The site on this acyl carrier protein from Kribbella posed a problem of mixed chemistry. Exposed aromatic and aliphatic side chains lay among several acidic residues and an arginine, so a binder had to cover nonpolar surface without stranding the charges beside it.

Target sequence: MTNQALDQDDERDQDRDQDPKRKPEQERDQEQVRRIWSEVLGVECEPATTFFEAGGNSLAAFRILARVEAEFGVQLEVYELFEDPSAAEFAALIATAGQTR

Starting minibinder sequence: SEKEKLILIFKFFKFADGAGYKALKEILKEVLSGEKAKAIFKTMSETALKIVRENDDDEEIEKEIEDYLESI

This is the structural model for those sequences.
């Protein structure tokens, strides 16, 4: 009765619906934000990790904004990081700023 | 003055830890509710961002930001 593995492969149709090329741009922005935060702050960040929770400070905030401009082409305000957003919330701010360009 | 408050807030963020950030966050929220204060803070922030973009050394960046804040 080893054929159940083939049936479970059929039940993985949702993996095809979650193909990375079908990801919402917000999820891609979130993944890129988490990479930037991890590189600047030196810690692994989850979508719910907030800026100060990850060890953010003034210098890190400006480094993150510089990376955001280089990689997304948008200029955010430093006080938006001082509001202590999660990485997911920060990515949403980037998406909003990019839409108005 | 609001400018002097903003300069002090900006300098204090440099040295603040988590508890200090919470206090500064509340003060910053109150100060930035005004459009004039927002405009001043934006100019200060854009200058700091330019300094960060042009330098890779944390100590040099901190020195240049302090020099800027003393000049305004």
């Amino acid at each position: 009765m080893t054929n159940q593995a083939l049936d479970q492969d059929d039940e993985r149709d949702q993996d095809r619906d979650q193909d990375p090329k079908r990801k919402p741009e917000q999820e891609r922005d979130q993944e890129q934000v988490r990479r930037i935060w991890s590189e600047v702050l030196g810690v692994e960040c989850e979508p719910a990790t907030t800026f100060f929770e990850a060890g953010g400070n003034s210098l890190a905030a400006f480094r993150i904004l510089a990376r955001v401009e280089a990689e997304f082409g948008v200029q955010l305000e430093v006080y938006e990081l001082f509001e202590d957003p999660s990485a997911a919330e920060f990515a949403a701010l980037i998406a909003t700023a990019g839409q108005t360009r | 003055s609001e400018k002097e408050k903003l300069i002090l807030i900006f300098k204090f963020f440099k040295f603040a830890d988590g508890a200090g950030y919470k206090a500064l966050k509340e003060i910053l929220k109150e100060v930035l509710s005004g459009e004039k204060a927002k405009a001043i803070f934006k100019t200060m922030s854009e200058t700091a961002l330019k300094i960060v973009r042009e330098n890779d050394d944390d100590e040099e960046i901190e020195k240049e930001i302090e020099d800027y804040l003393e000049s305004i």

The starting design had four helices. Its first two met the target's Ser58, Phe52, Tyr79 and Phe82, its third lay across Phe62, Leu65 and Ala66, and its fourth reached Leu59. Each step made replacements in the working design, the best one so far. All structures were computer models, and the effects on binding were predicted from them rather than measured.

## Step 1: E46R and L49I

For E46R with L49I, the predicted binding verdict was favorable. In helix 3 of the binder, Glu46 had made no lasting contact, whereas Arg46 formed a salt bridge with the target's Glu69 and lay against Gln75. Ile49 kept the leucine's contacts with the target's Phe62, Leu65 and Ala66. Reversing a charge near an acidic residue was the likelier source of the gain, though the replacements were not separated. Both were carried forward.

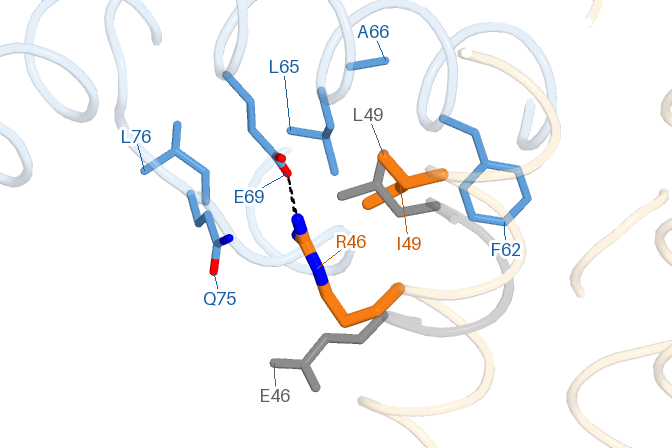
L49I and E46R near the target's Phe62, Leu65, Ala66, Glu69 and Gln75, with old side chains gray, new ones orange and target residues blue. The close-ups each come from a single predicted structure, whose polar contacts are dashed; the text follows the consensus of the predictions, so the two can differ.

## Step 2: S45A and V52N

The variant with S45A and V52N was predicted to bind far more weakly than the working design, and it could not be placed reliably on the target. In the binder's helix 3, Ser45 had only grazed the target, while Val52 had rested on its Phe62 and Arg63. A polar amide probably suited that nonpolar contact poorly, although S45A could have contributed.

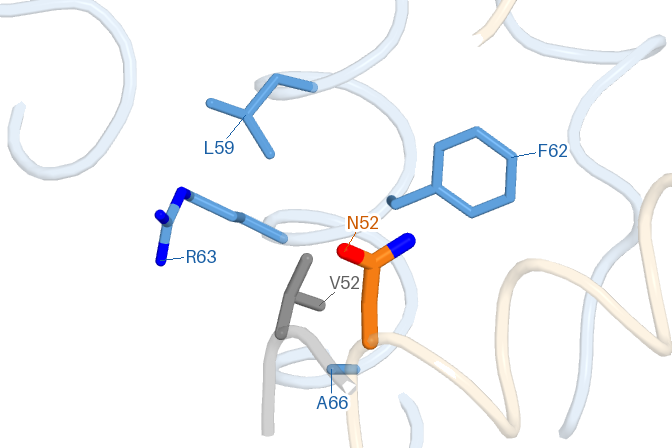
V52N beside the target's Leu59, Phe62, Arg63 and Ala66.

## Step 3: Y21W and D58Y

Taken together, Y21W and D58Y were expected to loosen binding. Trp21, in the binder's helix 2, kept the tyrosine's contacts with the target's Phe52 and Phe82 and added Asn57, Ser58 and Ala61. In helix 4, Tyr58 gave up the aspartate's salt bridge to the target's Arg63, though the binder's Asp56 picked one up. The binder's Ile61 also left the target's Leu59. Touching more of the target did not ensure a better result.

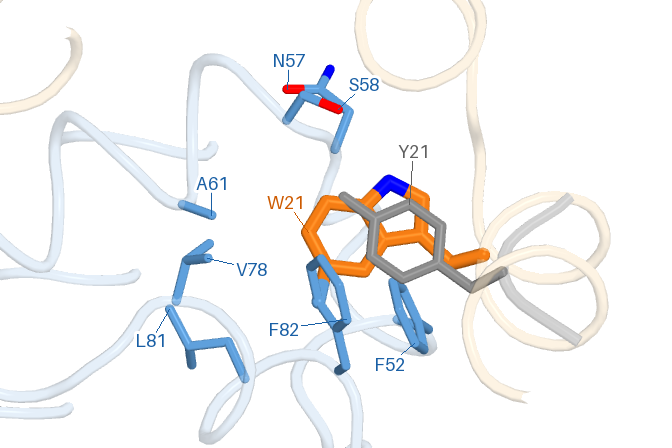
Y21W among the target's Phe52, Asn57, Ser58, Ala61 and Phe82.

## Step 4: V52L and I61Y

For V52L with I61Y, the call was that predicted binding went down. The binder's Leu52 still met the target's Phe62 and Arg63 and now reached Leu59, which Tyr61 in helix 4 touched as the isoleucine had. Binder helix 2 gained contacts too, so the contacts did not explain the decline. The larger side chains may have fitted less comfortably.

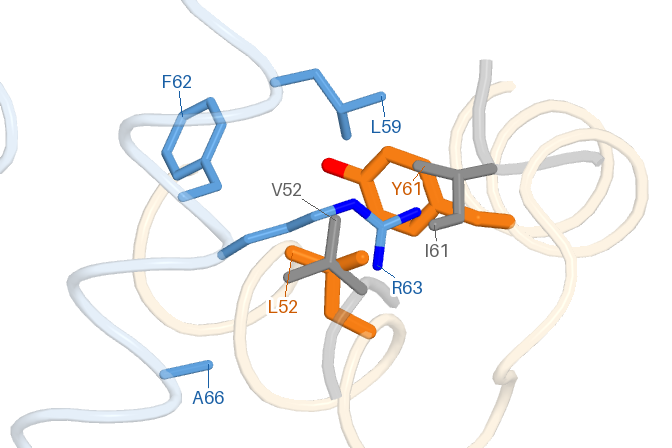
V52L and I61Y near the target's Leu59, Phe62 and Arg63.

## Step 5: F13L, A16D, G18D and R53K

With F13L, A16D, G18D and R53K, the binder's modelled hold was about unchanged. In helix 1, Leu13 still touched the target's Ser58 but lost the phenylalanine's backbone hydrogen bond to it, along with the packing on Val78 and Phe82. The new aspartates, at marginal positions, found no stable partners. In helix 3, Lys53 preserved the arginine's salt bridge to the target's Glu69, suggesting that either cation could serve. None was retained.

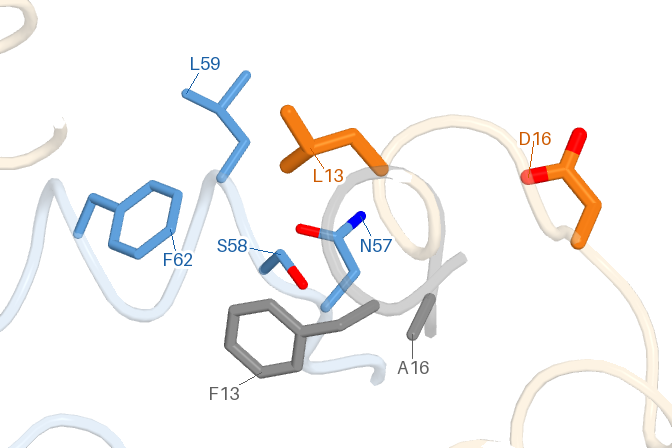
F13L and A16D near the target's Asn57, Ser58 and Phe62, with the old binder overlaid on the new pose.

## Step 6: V52L and R53L

The computed verdict on V52L with R53L was strongly unfavorable. The binder's Leu52 made the same contacts as the valine. Leu53 still touched the target's Ala66 but, being uncharged, lost the salt bridge to Glu69. The binder's Asp58 and Ile61 also came off the target's Leu59. The missing charge was a plausible cause, though V52L had already appeared in a weaker variant.

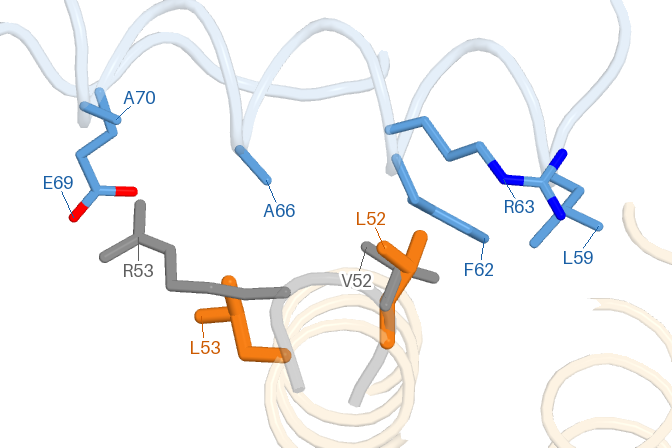
V52L and R53L facing the target's Phe62, Arg63, Ala66 and Glu69.

## Step 7: R53Q and I61W

Binding of the variant with R53Q and I61W was predicted to fall far below that of the working design. The binder's Gln53 kept the target's Ala66 but lost the Glu69 salt bridge, and bulky Trp61 met Phe62 instead of Leu59. A new hydrogen bond from the binder's Arg46 to the backbone of the target's Leu76 did not make up the difference. Both neutral residues at position 53 had now accompanied large losses, though neither was tested alone.

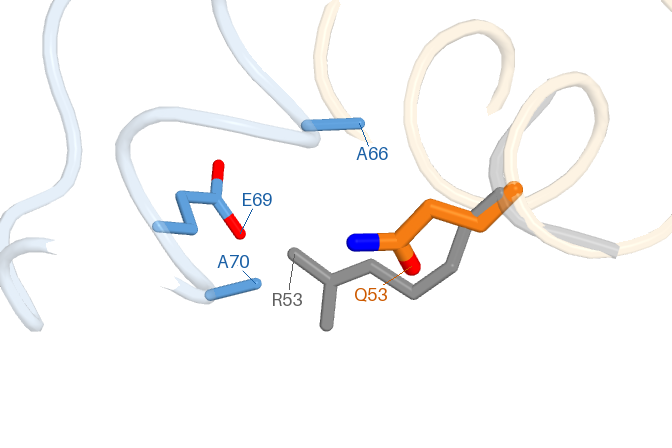
R53Q beside the target's Ala66, Glu69 and Ala70.

## Step 8: Y21R and R46M

As a pair, Y21R and R46M looked likely, in the model, to bind less tightly. The binder's Arg21 stayed on the target's Phe52 and hydrogen-bonded to its backbone, but no longer covered Phe82. Met46 lost the arginine's hold on the target's Glu69 and Gln75. Either the lost aromatic packing or the lost charge could have been responsible.

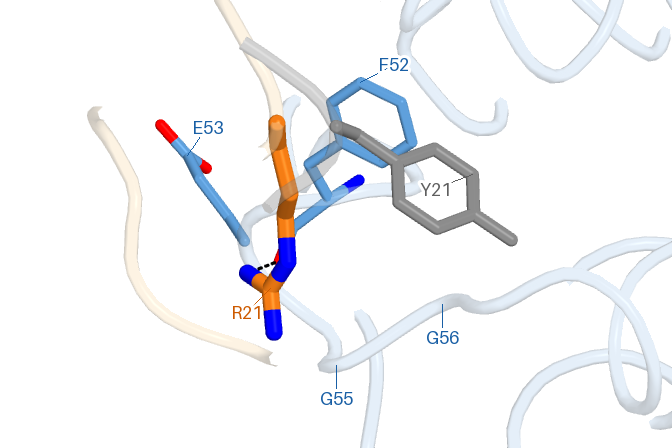
Y21R near the target's Phe52, Glu53 and Gly56, with the old binder overlaid on the new pose.

## Step 9: I49S and I65V

For I49S with I65V, predicted binding went sharply down, and no trustworthy pose emerged. The binder's Ile49 had covered the target's Phe62, Leu65 and Ala66, and its Ile65, in helix 4, had also touched Phe62. Both replacements removed hydrocarbon from this patch. Small, polar serine was the more drastic change and probably the costlier.

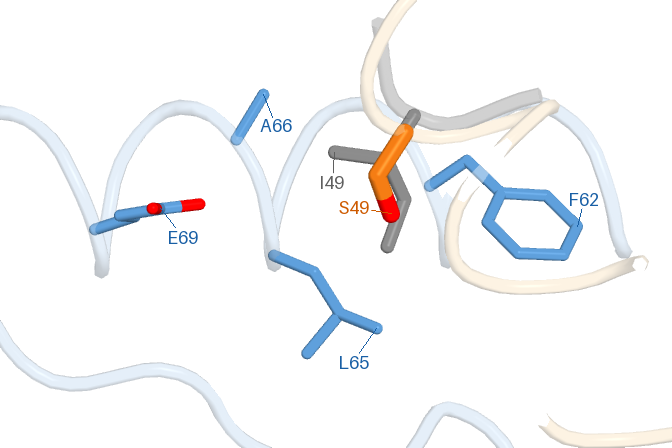
I49S facing the target's Phe62, Leu65, Ala66 and Glu69.

## Step 10: F13L

In the F13L variant, the binder's computed grip was essentially unchanged. Leu13 kept the target's Phe82 but let go of Ser58 and Val78. Together with step 5, this suggested that the position did not require an aromatic ring. With no gain on offer, Phe13 stayed in the working design.

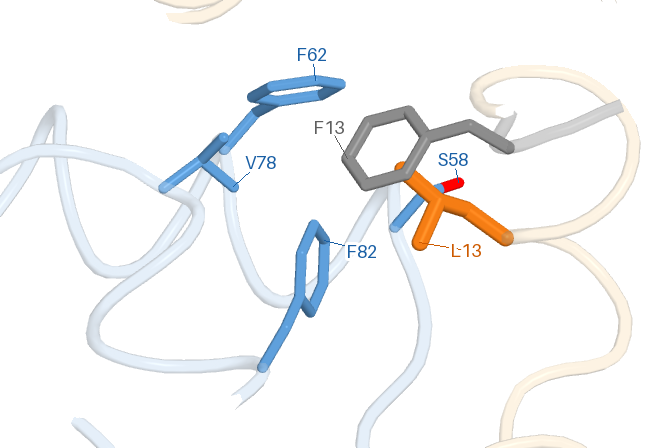
F13L among the target's Ser58, Phe62, Val78 and Phe82.

## Step 11: L24I

For L24I, the predicted verdict was favorable. Neither side chain, in the binder's helix 2, held a steady contact with the target. Elsewhere, the binder's Ala16 gained a backbone hydrogen bond to the target's Ser58, while its Phe13 stopped packing on that serine and its Ile61 left the target's Leu59. The benefit was presumably indirect, perhaps a change in how the helices settled. L24I was carried forward.

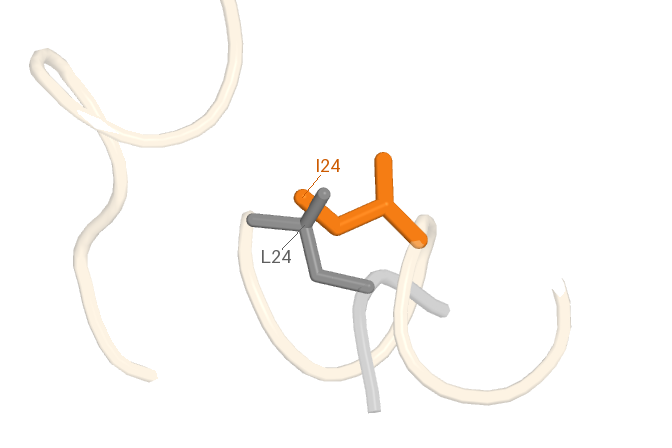
L24I, with no target residue near enough to be drawn.

## Step 12: F13V, R46T, A48M and V52D

The variant combining F13V, R46T, A48M and V52D was predicted to bind much more weakly, and its placement on the target was uncertain. The binder's Phe13, Ala48 and Val52 had all touched the target's Phe62, and its Arg46 had paired with Glu69. Burying an aspartate against an aromatic ring is generally costly, but so many simultaneous changes left the cause open.

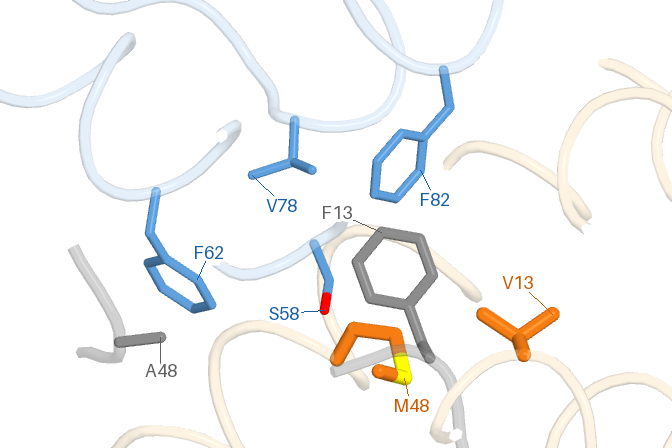
F13V and A48M near the target's Ser58, Phe62, Val78 and Phe82.

## Step 13: Y21P

Taken alone, Y21P was expected to bind less tightly than the working design. The binder's Pro21 touched the target's Phe52 but, unlike the tyrosine, missed Phe82. The binder's Ala16 also lost its hydrogen bonding to the target's Ser58. Proline lacks both the tyrosine's reach and a backbone NH, so it may have disturbed the neighboring loop as well as the packing.

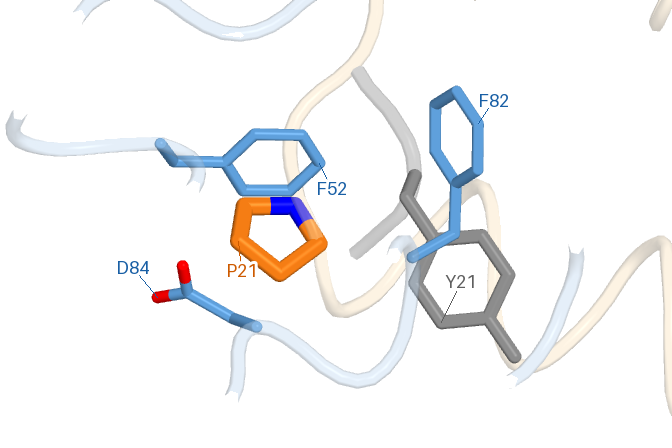
Y21P near the target's Phe52, Phe82 and Asp84, with the old binder overlaid on the new pose.

## Step 14: K42R, A48L, N55Y and E64K

For K42R, A48L, N55Y and E64K together, predicted binding went up. In the binder's helix 3, Arg42 kept the lysine's salt bridge to the target's Glu77 and added a hydrogen bond to Gln75, as its branched guanidinium allowed. Leu48 brought more hydrocarbon than alanine to the target's Phe62. Tyr55, in a loop, and Lys64, in helix 4, made no persistent contact. The binder's Tyr21 gained a hydrogen bond to the backbone of the target's Ser58, while its Phe13 lost one to that residue. No single replacement could be credited, and all four were carried forward.

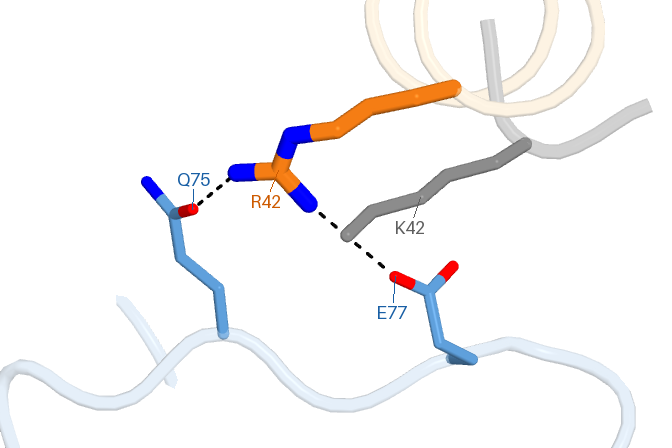
K42R beside the target's Gln75 and Glu77.

## Step 15: K22R, R46Q, L48M and D58Y

With K22R, R46Q, L48M and D58Y, the binder's modelled hold was far weaker. In helix 2, Arg22 lost the lysine's contacts with the target's Phe52 and Asp84, while Met48 in helix 3 stayed on Phe62. The binder's Gln46 and Tyr58 gave up the salt bridges to the target's Glu69 and Arg63, respectively. Losing charge pairs on both sides of the nonpolar patch probably contributed.

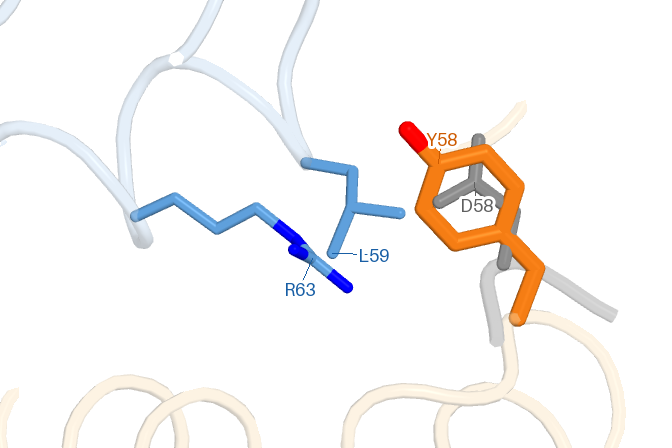
D58Y beside the target's Leu59 and Arg63.

## Step 16: R46T

The predicted verdict on R46T was strongly unfavorable. Short, neutral Thr46 lost the salt bridge to the target's Glu69 and found no other partner. The binder's Arg42 and Arg53 also lost contacts, with the target's Gln75 and Ala66 respectively. This lone replacement showed that Arg46 mattered in the model, and a need for a long cation fitted the results with glutamate, methionine and glutamine too.

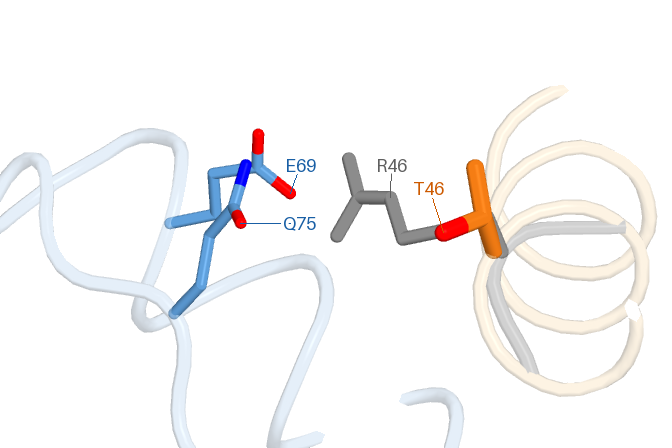
R46T near the target's Glu69 and Gln75.

## Step 17: L28M and S33A

The variant with L28M and S33A, both in the binder's helix 2, was predicted to bind far less well than the working design. Met28 kept the leucine's contact with the target's Tyr79 and added Phe82, while position 33 stayed out of contact. The binder's Ile24 left the target's Phe82, and its Tyr21 stopped packing on Ser58. These modest shifts did not readily explain so large a loss.

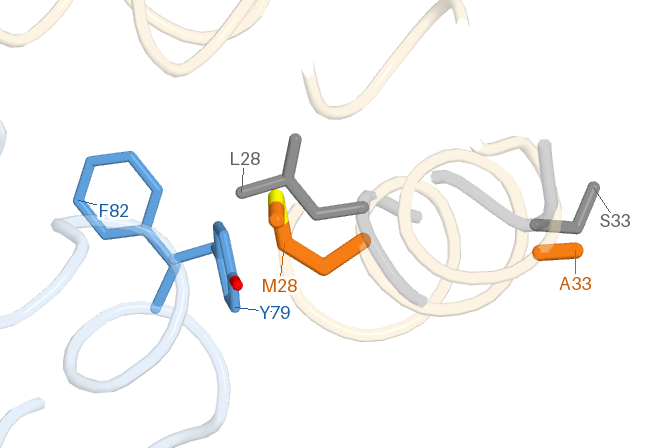
L28M and S33A with the target's Tyr79 and Phe82, the old binder overlaid on the new pose.

## The final design and its lessons

The best design was the one from step 14, carrying L24I, K42R, E46R, A48L, L49I, N55Y and E64K. It was predicted to bind far better than the starting design, with a confidently modelled interface.

Final sequence: SEKEKLILIFKFFKFADGAGYKAIKEILKEVLSGEKAKAIFRTMSRTLIKIVREYDDDEEIEKKIEDYLESI

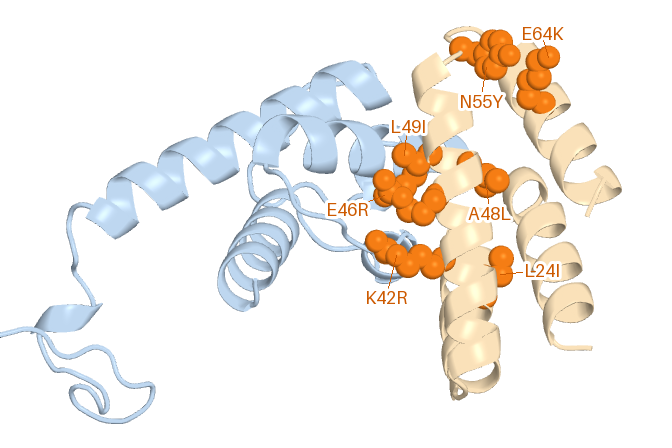
The final complex, with the target pale blue, the binder pale orange and side chains that differ from the start as orange spheres.

The predictions favored a nonpolar center, with the binder's Leu48, Ile49 and Val52 covering the target's Phe62, Leu65 and Ala66, and its Ile61 on Leu59. On the neighboring aromatic surface, they favored binder Tyr21 spanning the target's Phe52 and Phe82, supported by Ile24 on Phe82 and Leu28 on Tyr79. Binder position 13 accepted phenylalanine or leucine.

Around the edge, they favored complementary charges. The best evidence was for binder Arg46 against the target's Glu69. The binder's Arg42 and Asp58 paired with the target's Glu77 and Arg63, and a cation also seemed preferable at binder position 53, although its salt bridge was absent from the final model.

The predictions argued against neutralizing binder position 46 or placing proline at 21. Less firmly, since these changes came in combinations, they disfavored polar residues at 49 or 52, extra bulk at 52 or 61, and removal of the charges at 53 or 58.